# A nanobody interface on a KilA-N domain-containing protein

The surface this nanobody covers on its target, a KilA-N domain-containing protein from Alteromonadales, combines a polar stretch of helix with strands and loops bearing aromatic and acidic side chains.

Target sequence: MTKEITLKINGTEKTFQSTKDGYFCLDEIWEDFDLKASQHPTEWLAETGNRPVESGDVFDLSEFDCGIWATKKLALMYAGWVDVEFFMTVIDAFEALAHGDTEKASQLAVNHT

Starting binder: QVQLVESGGGLVQPGGSLRLSCAASGFTFDDFDMYWVRQPPGKGLEWVSGISSDGDSTIYADSVEGRFTIIRDNDKKMVYLQMTSLKTEDTAVYYCAKGPDRRNGEKLQYEGQGTQVTVSS

Modelled complex:
Amino acid sequence: MTKEITLKINGTEKTFQSTKDGYFCLDEIWEDFDLKASQHPTEWLAETGNRPVESGDVFDLSEFDCGIWATKKLALMYAGWVDVEFFMTVIDAFEALAHGDTEKASQLAVNHT
Amino acid sequence: QVQLVESGGGLVQPGGSLRLSCAASGFTFDDFDMYWVRQPPGKGLEWVSGISSDGDSTIYADSVEGRFTIIRDNDKKMVYLQMTSLKTEDTAVYYCAKGPDRRNGEKLQYEGQGTQVTVSS
């Protein structure tokens, strides 16, 4: 089932479509936001070195020039790594849920997912 | 030592079907994503499909989406590629590949001899 993700990076909001299996192309995100080479998805994965990526979280097809494909959760993590304001929005939504402020949490989620 | 033995290739007409098999040994099969890649005549390797270690998630190249199905059987340590609606551009040697150890950043391993698929009218 295809899914959508809406990201806000560098003040610009863009929406992306997944595959039928729910995978988003991180290279497409990188290209569409015209991000720096230092912000390429391969750099993100390399920085975490020993961070475990569970089976099915990421399909890394970069050696075939087919990009890096990630679940919605991992695509959100990549966007948060690229843009600290987006990261803080995700954290604010989590903090709102933790304090029982479901109205604020819903508002934050609508604006960024 | 990783061993991957592909089979099931052959000569088919356009629109035909084939099922490729890959027998895996020498590693903890259940811990790794598995892939199919192919090499068309006179060209480099291209990716075809991937499947997560538990078999619950799959991904396909645009050129094969809707026509090919990747399947794994962790009990038998097998990967399959069910191909339908074959086209002449599907002509290639097909290789099964073991996914990288996620923590090491290793590349895909395609150790087998591959299996030839030829689609011609």
């Amino acid at each position: 089932m295809t899914k959508e993700i809406t990201l806000k990076i560098n003040g610009t909001e863009k929406t992306f479509q997944s595959t039928k299996d729910g995978y988003f192309c991180l290279d497409e995100i990188w290209e569409d936001f015209d991000l720096k080479a230092s912000q390429h998805p391969t750099e993100w994965l390399a920085e975490t070195g020993n961070r475990p990526v569970e089976s099915g979280d990421v399909f890394d097809l970069s050696e075939f020039d087919c990009g890096i494909w990630a679940t919605k959760k991992l695509a959100l993590m990549y966007a948060g790594w690229v843009d600290v304001e987006f990261f803080m929005t995700v954290i604010d939504a989590f903090e709102a849920l933790a304090h029982g402020d479901t109205e604020k949490a819903s508002q934050l989620a609508v604006n960024h997912t | 030592q990783v061993q991957l033995v592909e089979s099931g290739g052959g000569l088919v007409q356009p629109g035909g079907s084939l099922r490729l098999s890959c027998a895996a040994s020498g590693f903890t099969f259940d811990d790794f994503d598995m892939y199919w890649v192919r090499q068309p005549p006179g060209k480099g390797l291209e990716w075809v499909s991937g499947i997560s270690s538990d078999g619950d998630s799959t991904i396909y190249a645009d050129s094969v989406e809707g026509r090919f199905t990747i399947i794994r059987d962790n009990d038998k340590k097998m990967v399959y590629l069910q191909m339908t609606s074959l086209k002449t551009e599907d002509t290639a040697v097909y290789y099964c590949a073991k996914g990288p150890d996620r923590r090491n950043g290793e590349k895909l391993q395609y150790e087998g001899q591959g299996t030839q698929v030829t689609v011609s009218s």

Residues are numbered sequentially along each chain, not by an antibody scheme. All structures and effects on binding are computed, not measured. Each mutant is built on and compared with the baseline, the best design so far.

Initially, binder Tyr35, Val37, Trp47, Ile59 and Leu108 cover a hydrophobic patch formed by target Tyr23, Phe59, Leu61, Phe64 and Trp69. At its edges, binder Asp33 and Ser53 hydrogen-bond to target Ser55, and binder Thr58 to target Asp21.

## The aromatic patch and the adjoining helix

Binding is first assessed for Tyr35 to Lys, Ser57 to Ile and Lys107 to Val; this mutant is predicted to bind far less strongly than the baseline. Binder Tyr35 originally rests on target Phe59 and Leu61, Ser57 grazes target Tyr23 and Phe59, and Lys107 lies against target Glu63. The mutant cannot be placed reliably. Burying a charge at position 35 is a plausible cause, but no replacement is isolated.

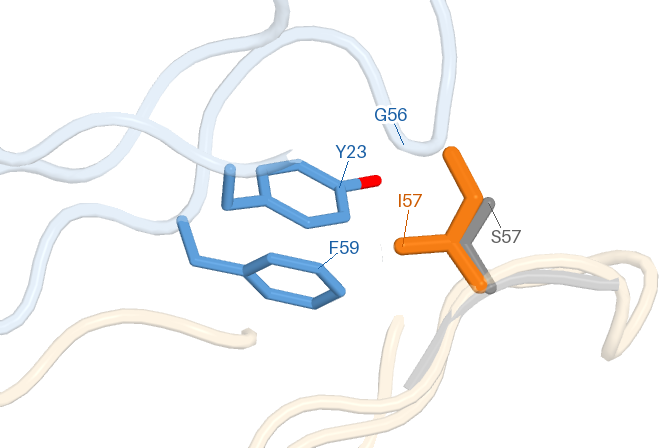
Ser57 to Ile, overlaid on the earlier pose, with the old side chain gray, the new one orange, and target Tyr23, Gly56 and Phe59 blue. These views use one predicted model apiece and draw its polar contacts as dashes; some don't hold up in repeat predictions, and the text doesn't count them.

Under Ser52 to His, Asp54 to Ser and Ile59 to Asn, predicted binding is severely impaired. In the baseline, the first two residues touch target Ser55, Asp54 only lightly, while Ile59 sits against target Tyr23, Phe59 and Trp69. No dependable pose emerges. A polar amide probably suits those rings poorly, though the other replacements may contribute.

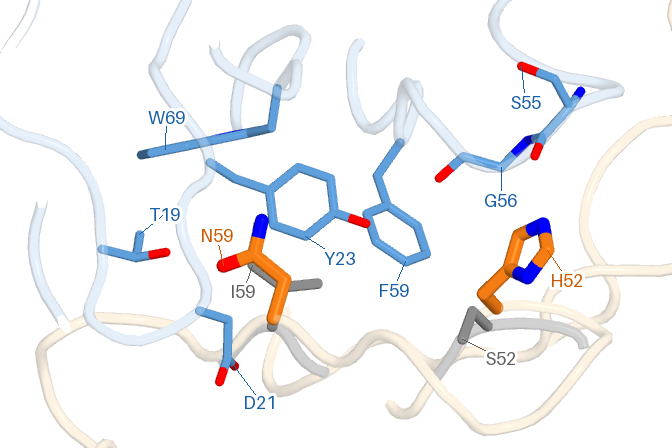
Ile59 to Asn and Ser52 to His, with target Tyr23, Ser55, Phe59 and Trp69.

Consider Asp33 to Thr, which is expected to improve binding and enters the baseline. The residue stays against target Phe59 but trades its hydrogen bond to target Ser55 for one between its backbone and that of target Glu54. Binder Phe32 now meets that glutamate, and binder Ser53 bonds to the backbone of target Ser55. Removing a charge beside an aromatic ring may help the backbones settle together.

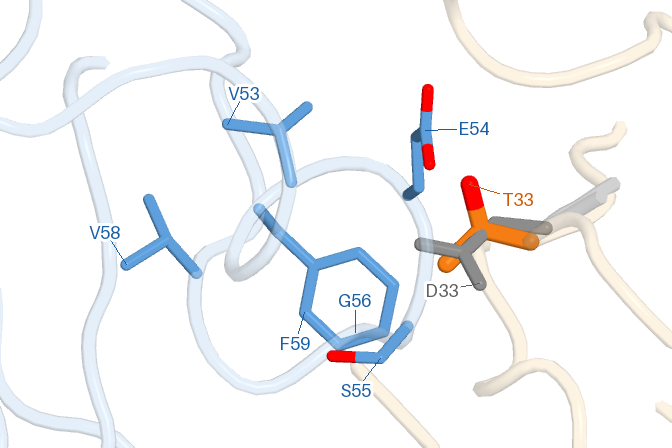
Asp33 to Thr, with target Glu54, Ser55 and Phe59.

The Arg102 to Thr mutant is predicted to bind about as strongly as the baseline, which stands. Packing against target Asn50 gives way to a backbone hydrogen bond with target Glu54. That gain may be offset elsewhere: binder Arg103 approaches the similarly charged target Arg51, and binder Leu108 loses its bond to target Glu63.

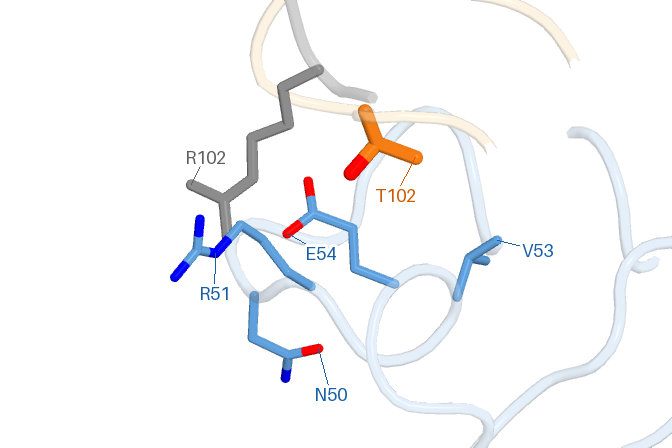
Arg102 to Thr, with target Asn50, Arg51 and Glu54.

## Around target Gly56 and Phe59

Modelled binding under Ser52 to Asn is impaired. Both side chains only brush the target near Gly56 and Phe59. With asparagine, however, binder Phe32 leaves target Glu54, and binder Thr33 and Ser53 lose their backbone pairing with target Glu54 and Ser55. The larger amide seems to displace its neighbors from the helix.

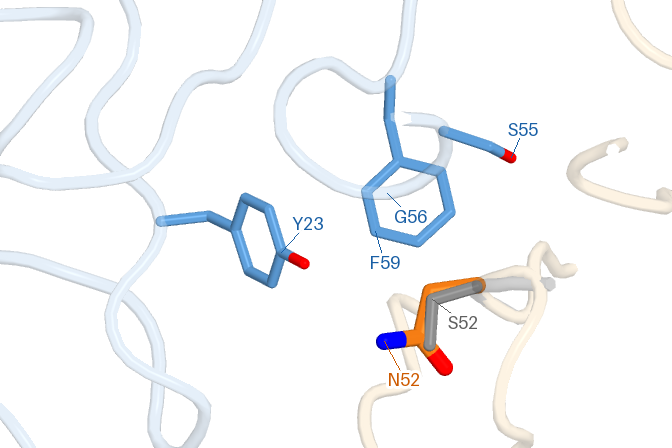
Ser52 to Asn, with target Tyr23, Ser55, Gly56 and Phe59.

Take Gly50 to Tyr, which is predicted to worsen binding greatly. Glycine lies just within reach of target Phe59, and the mutant has no reliable placement. There is probably no room for a ring between the two proteins here.

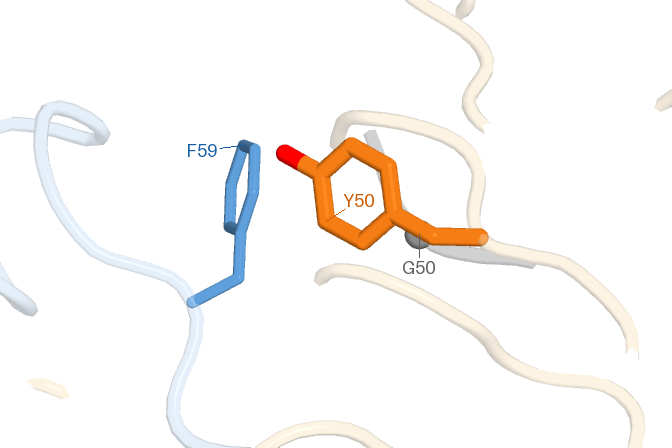
Gly50 to Tyr, with target Phe59.

Ile51 to Trp, Ser52 to Asp and Ser57 to Met are assessed together; the mutant is expected to bind far less strongly. Position 51 still skims target Phe59, position 57 still meets target Tyr23, and the aspartate presses against target Gly56 and Phe59. The same three helix contacts vanish as with Ser52 to Asn, suggesting, without proving, a role for position 52.

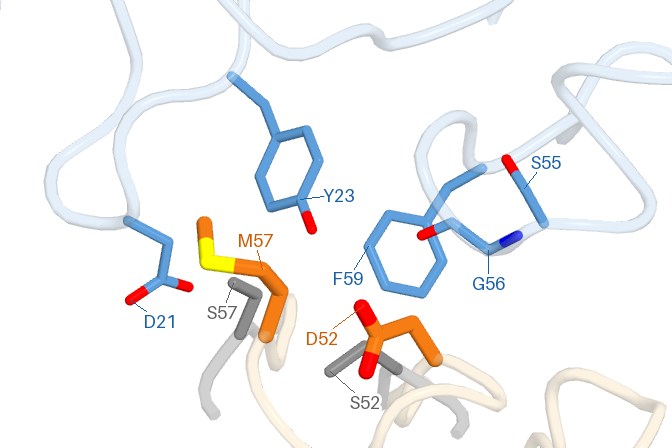
Ser57 to Met and Ser52 to Asp, with target Tyr23, Gly56 and Phe59.

With Ile59 to Phe, computed binding is impaired. The ring keeps isoleucine's partners, target Tyr23, Phe59 and Trp69, and adds target Thr19, Asp21 and Leu61. Yet binder Phe32 and Thr33 lose their hold on target Glu54, and binder Ser53 shifts its backbone pairing from target Ser55 to Glu54. Extra packing apparently comes at the cost of alignment along the helix.

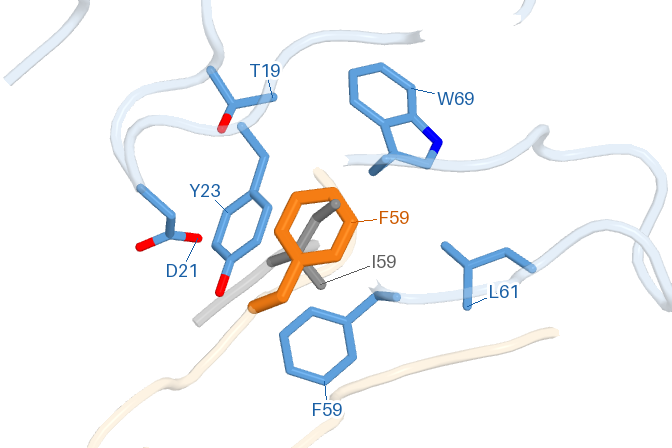
Ile59 to Phe, with target Tyr23, Phe59, Leu61 and Trp69.

## The polar rim near target Asn50

Consider Glu106 to Asn, which improves predicted binding and is carried forward. Both residues hydrogen-bond to target Asn50, but glutamate also puts a negative charge near target Asp60. The neutral amide likely relieves that repulsion while keeping the bond. Elsewhere, binder Thr33 gains packing against target Ser55, and binder Leu108 loses its bond to target Glu63.

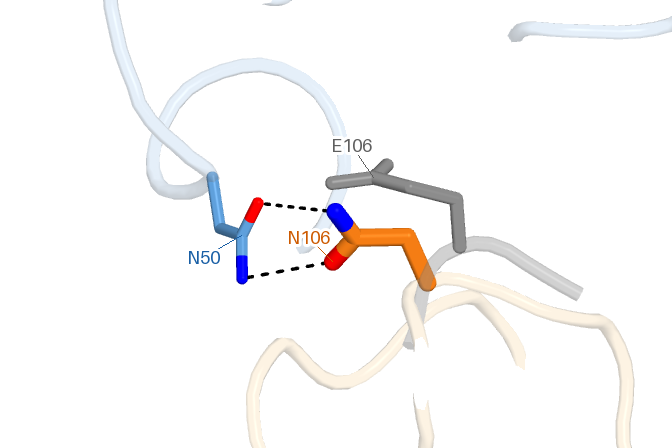
Glu106 to Asn, with target Asn50.

## From target Gly56 to the Asp21 loop

The Ser52 to Pro mutant is predicted to bind less strongly than the baseline. Proline turns a light touch on target Gly56 into packing, and binder Ser57 gains a hydrogen bond to target Tyr23. However, binder Thr33 and Ser53 no longer nestle against target Ser55. The rigid ring may disturb that fit.

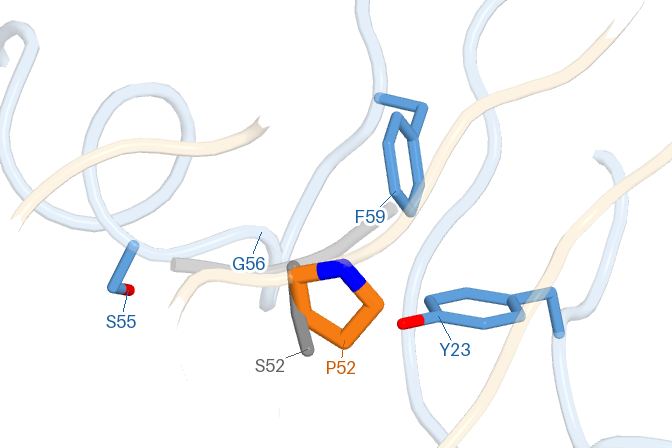
Ser52 to Pro, with target Tyr23, Ser55 and Gly56.

Under Ser57 to Val, expected binding is sharply impaired. Valine lies against target Tyr23 as serine does, but binder Thr58 loses both hydrogen bonds to target Asp21, and binder Glu65 nears that same acid. A branched side chain may distort this turn, although the contacts do not fully explain so large an effect.

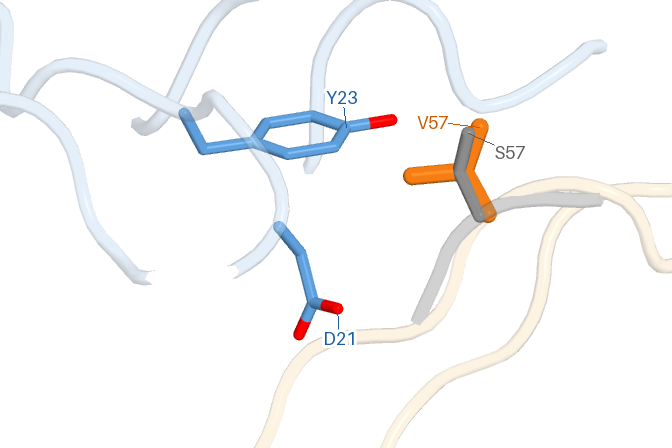
Ser57 to Val, with target Asp21 and Tyr23.

Now take Ile59 to Trp, which is predicted to worsen binding greatly. Isoleucine fits against target Tyr23, Phe59 and Trp69, whereas tryptophan yields no trustworthy pose. Together with the phenylalanine mutant, this suggests a hydrophobic site with a size limit.

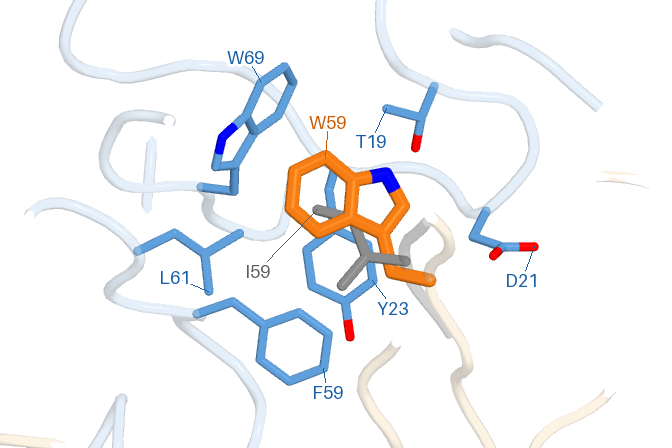
Ile59 to Trp, with target Tyr23, Phe59 and Trp69.

For Ile51 to Val, Ser53 to Thr and Thr58 to Pro, the prediction is binding about as strong as that of the baseline, which is retained. Position 51 still grazes target Phe59, and Thr53 keeps the backbone pairing with target Ser55. Proline exchanges two hydrogen bonds to target Asp21 for packing, while binder Phe32 and Thr33 lose contacts with target Glu54. Those interactions appear dispensable here, or their loss is compensated.

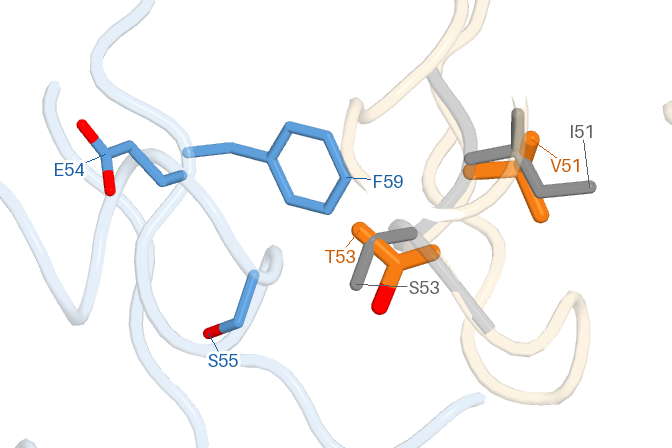
Ser53 to Thr and Ile51 to Val, with target Glu54, Ser55 and Phe59.

## The target helix and neighboring strands

Under Asp31 to Asn, Ile51 to Leu and Ser52 to Phe, modelled binding is greatly impaired. Positions 31 and 51 remain marginal contacts, while phenylalanine leans on target Gly56, which serine only skims. Binder Phe32 and Thr33 lose their helix contacts. Bulk at position 52 is again a likely, though unisolated, cause.

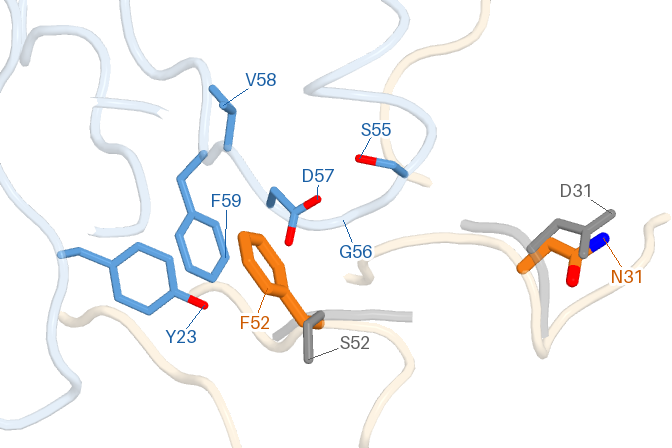
Ser52 to Phe and Asp31 to Asn, with target Ser55, Gly56 and Phe59.

Consider Ser53 to Met, Arg102 to Tyr and Leu108 to Glu, which together worsen predicted binding. The pose shifts, and position 102 moves from target Asn50 and Glu54 to target Leu45 and Asp60. Binder Met53 holds target Ser55 by just a backbone hydrogen bond. Position 108 gives up target Phe64 for a faint contact with target Glu63, plausibly a poor exchange, though the three effects cannot be separated.

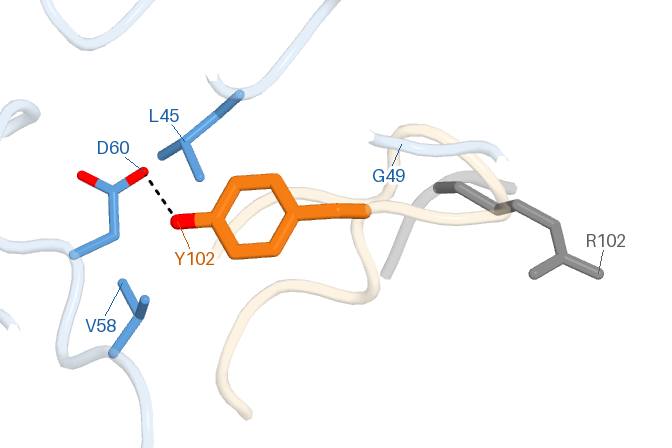
Arg102 to Tyr, with the old binder overlaid on the new pose, beside target Leu45 and Asp60.

The mutant combining Asp31 to His, Thr33 to Glu and Ile59 to Trp is expected to bind far less strongly. It alters a light helix contact at position 31 and two residues that rest on target Phe59, and its placement is uncertain. Tryptophan alone has a similar effect, so little can be inferred about the other replacements.

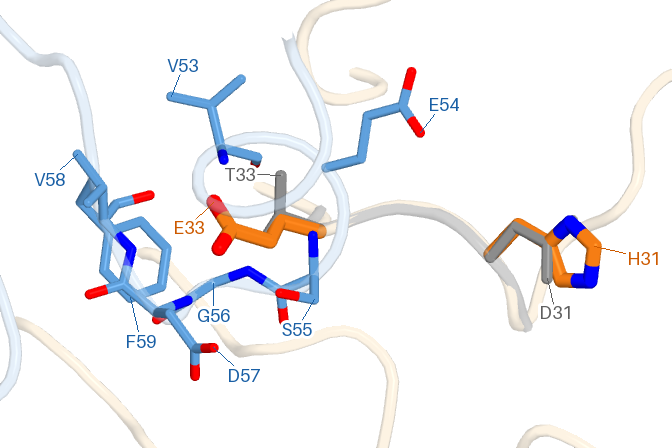
Thr33 to Glu and Asp31 to His, overlaid on the earlier pose, with target Glu54, Ser55 and Phe59.

Predicted binding under Gly50 to Trp is severely impaired. As with tyrosine, no convincing pose remains once a ring replaces the glycine beside target Phe59. Glycine's value probably lies in the space it leaves.

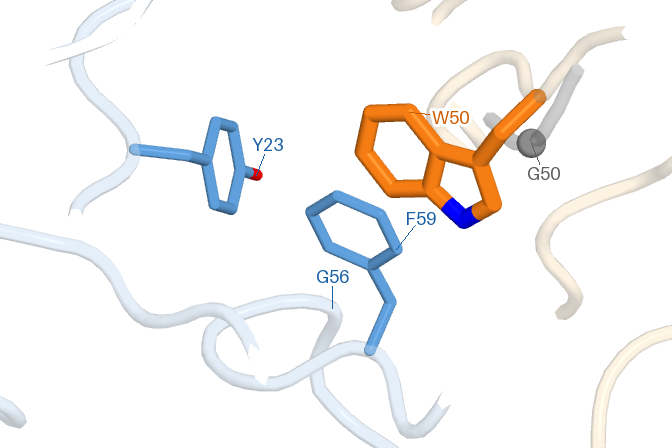
Gly50 to Trp, with target Tyr23, Gly56 and Phe59.

Consider Asp31 to Asn, Ser57 to Gly and Arg102 to Gly, which are predicted to improve binding and join the baseline together. Binder Asn31 remains peripheral. The glycines give up packing against target Tyr23 and Asn50, respectively, and position 102 loses its bond to target Glu54. In return, binder Ser52 settles against target Gly56, and binder Asn106 and Leu108 hydrogen-bond to target Asp60 and Glu63, respectively. Binder Asp101 no longer lies near the like charge of target Glu54. Flexibility and reduced repulsion may both help, but no single replacement can be credited.

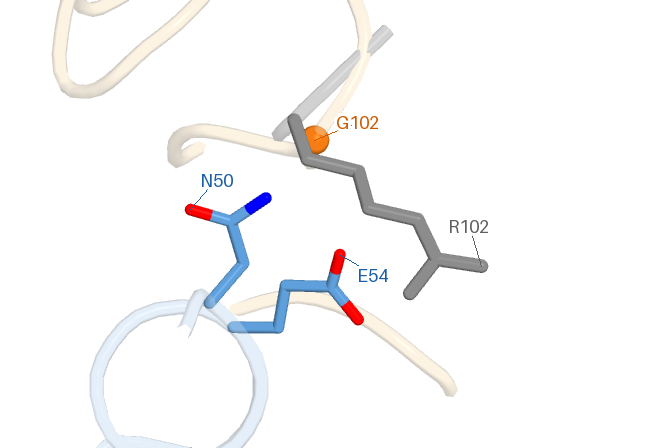
Arg102 to Gly, with target Asn50 and Glu54.

The Asn31 to Leu mutant is predicted to bind about as strongly as the baseline, so asparagine stays. Both residues merely brush target Glu54, and leucine also grazes target Ser55. The position seems too peripheral for polarity to matter much.

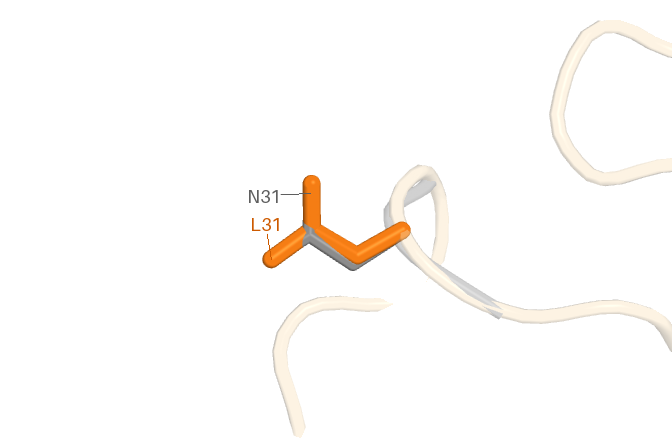
Asn31 to Leu, with no target residue close enough to be drawn.

## The whole interface

The best design carries Asp31 to Asn, Asp33 to Thr, Ser57 to Gly, Arg102 to Gly and Glu106 to Asn. It is predicted to bind far more strongly than the starting binder, with a confidently modelled interface.

Final binder: QVQLVESGGGLVQPGGSLRLSCAASGFTFDNFTMYWVRQPPGKGLEWVSGISSDGDGTIYADSVEGRFTIIRDNDKKMVYLQMTSLKTEDTAVYYCAKGPDGRNGNKLQYEGQGTQVTVSS

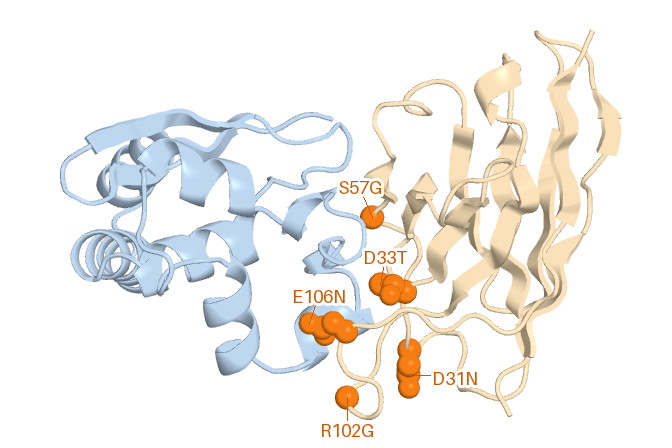
The final complex, with the target pale blue, the binder pale orange, and side chains that differ from the start as orange spheres.

The predictions favor a hydrophobic center of closely matched size. Binder Ile59 suits target Phe59 and Trp69 better than either larger aromatic tried, and Gly50 appears to leave necessary room. Binder Tyr35, Val37, Trp47 and Leu108 cover target Phe59, Leu61 and Phe64, although none is tested alone.

Along the target helix, they favor threonine over aspartate at binder position 33 and serine at 52, with serine or perhaps threonine at 53, allowing backbone pairing with target Glu54 and Ser55. Near target Asp60, they prefer a neutral amide at binder position 106. Glycines at 57 and 102 are supported only in combination, while position 31 tolerates asparagine or leucine.

The changes to avoid, by these predictions, are rings at binder positions 50 and 59, bulkier or rigid residues at 52, valine at 57, and acidic side chains facing the target's own acids.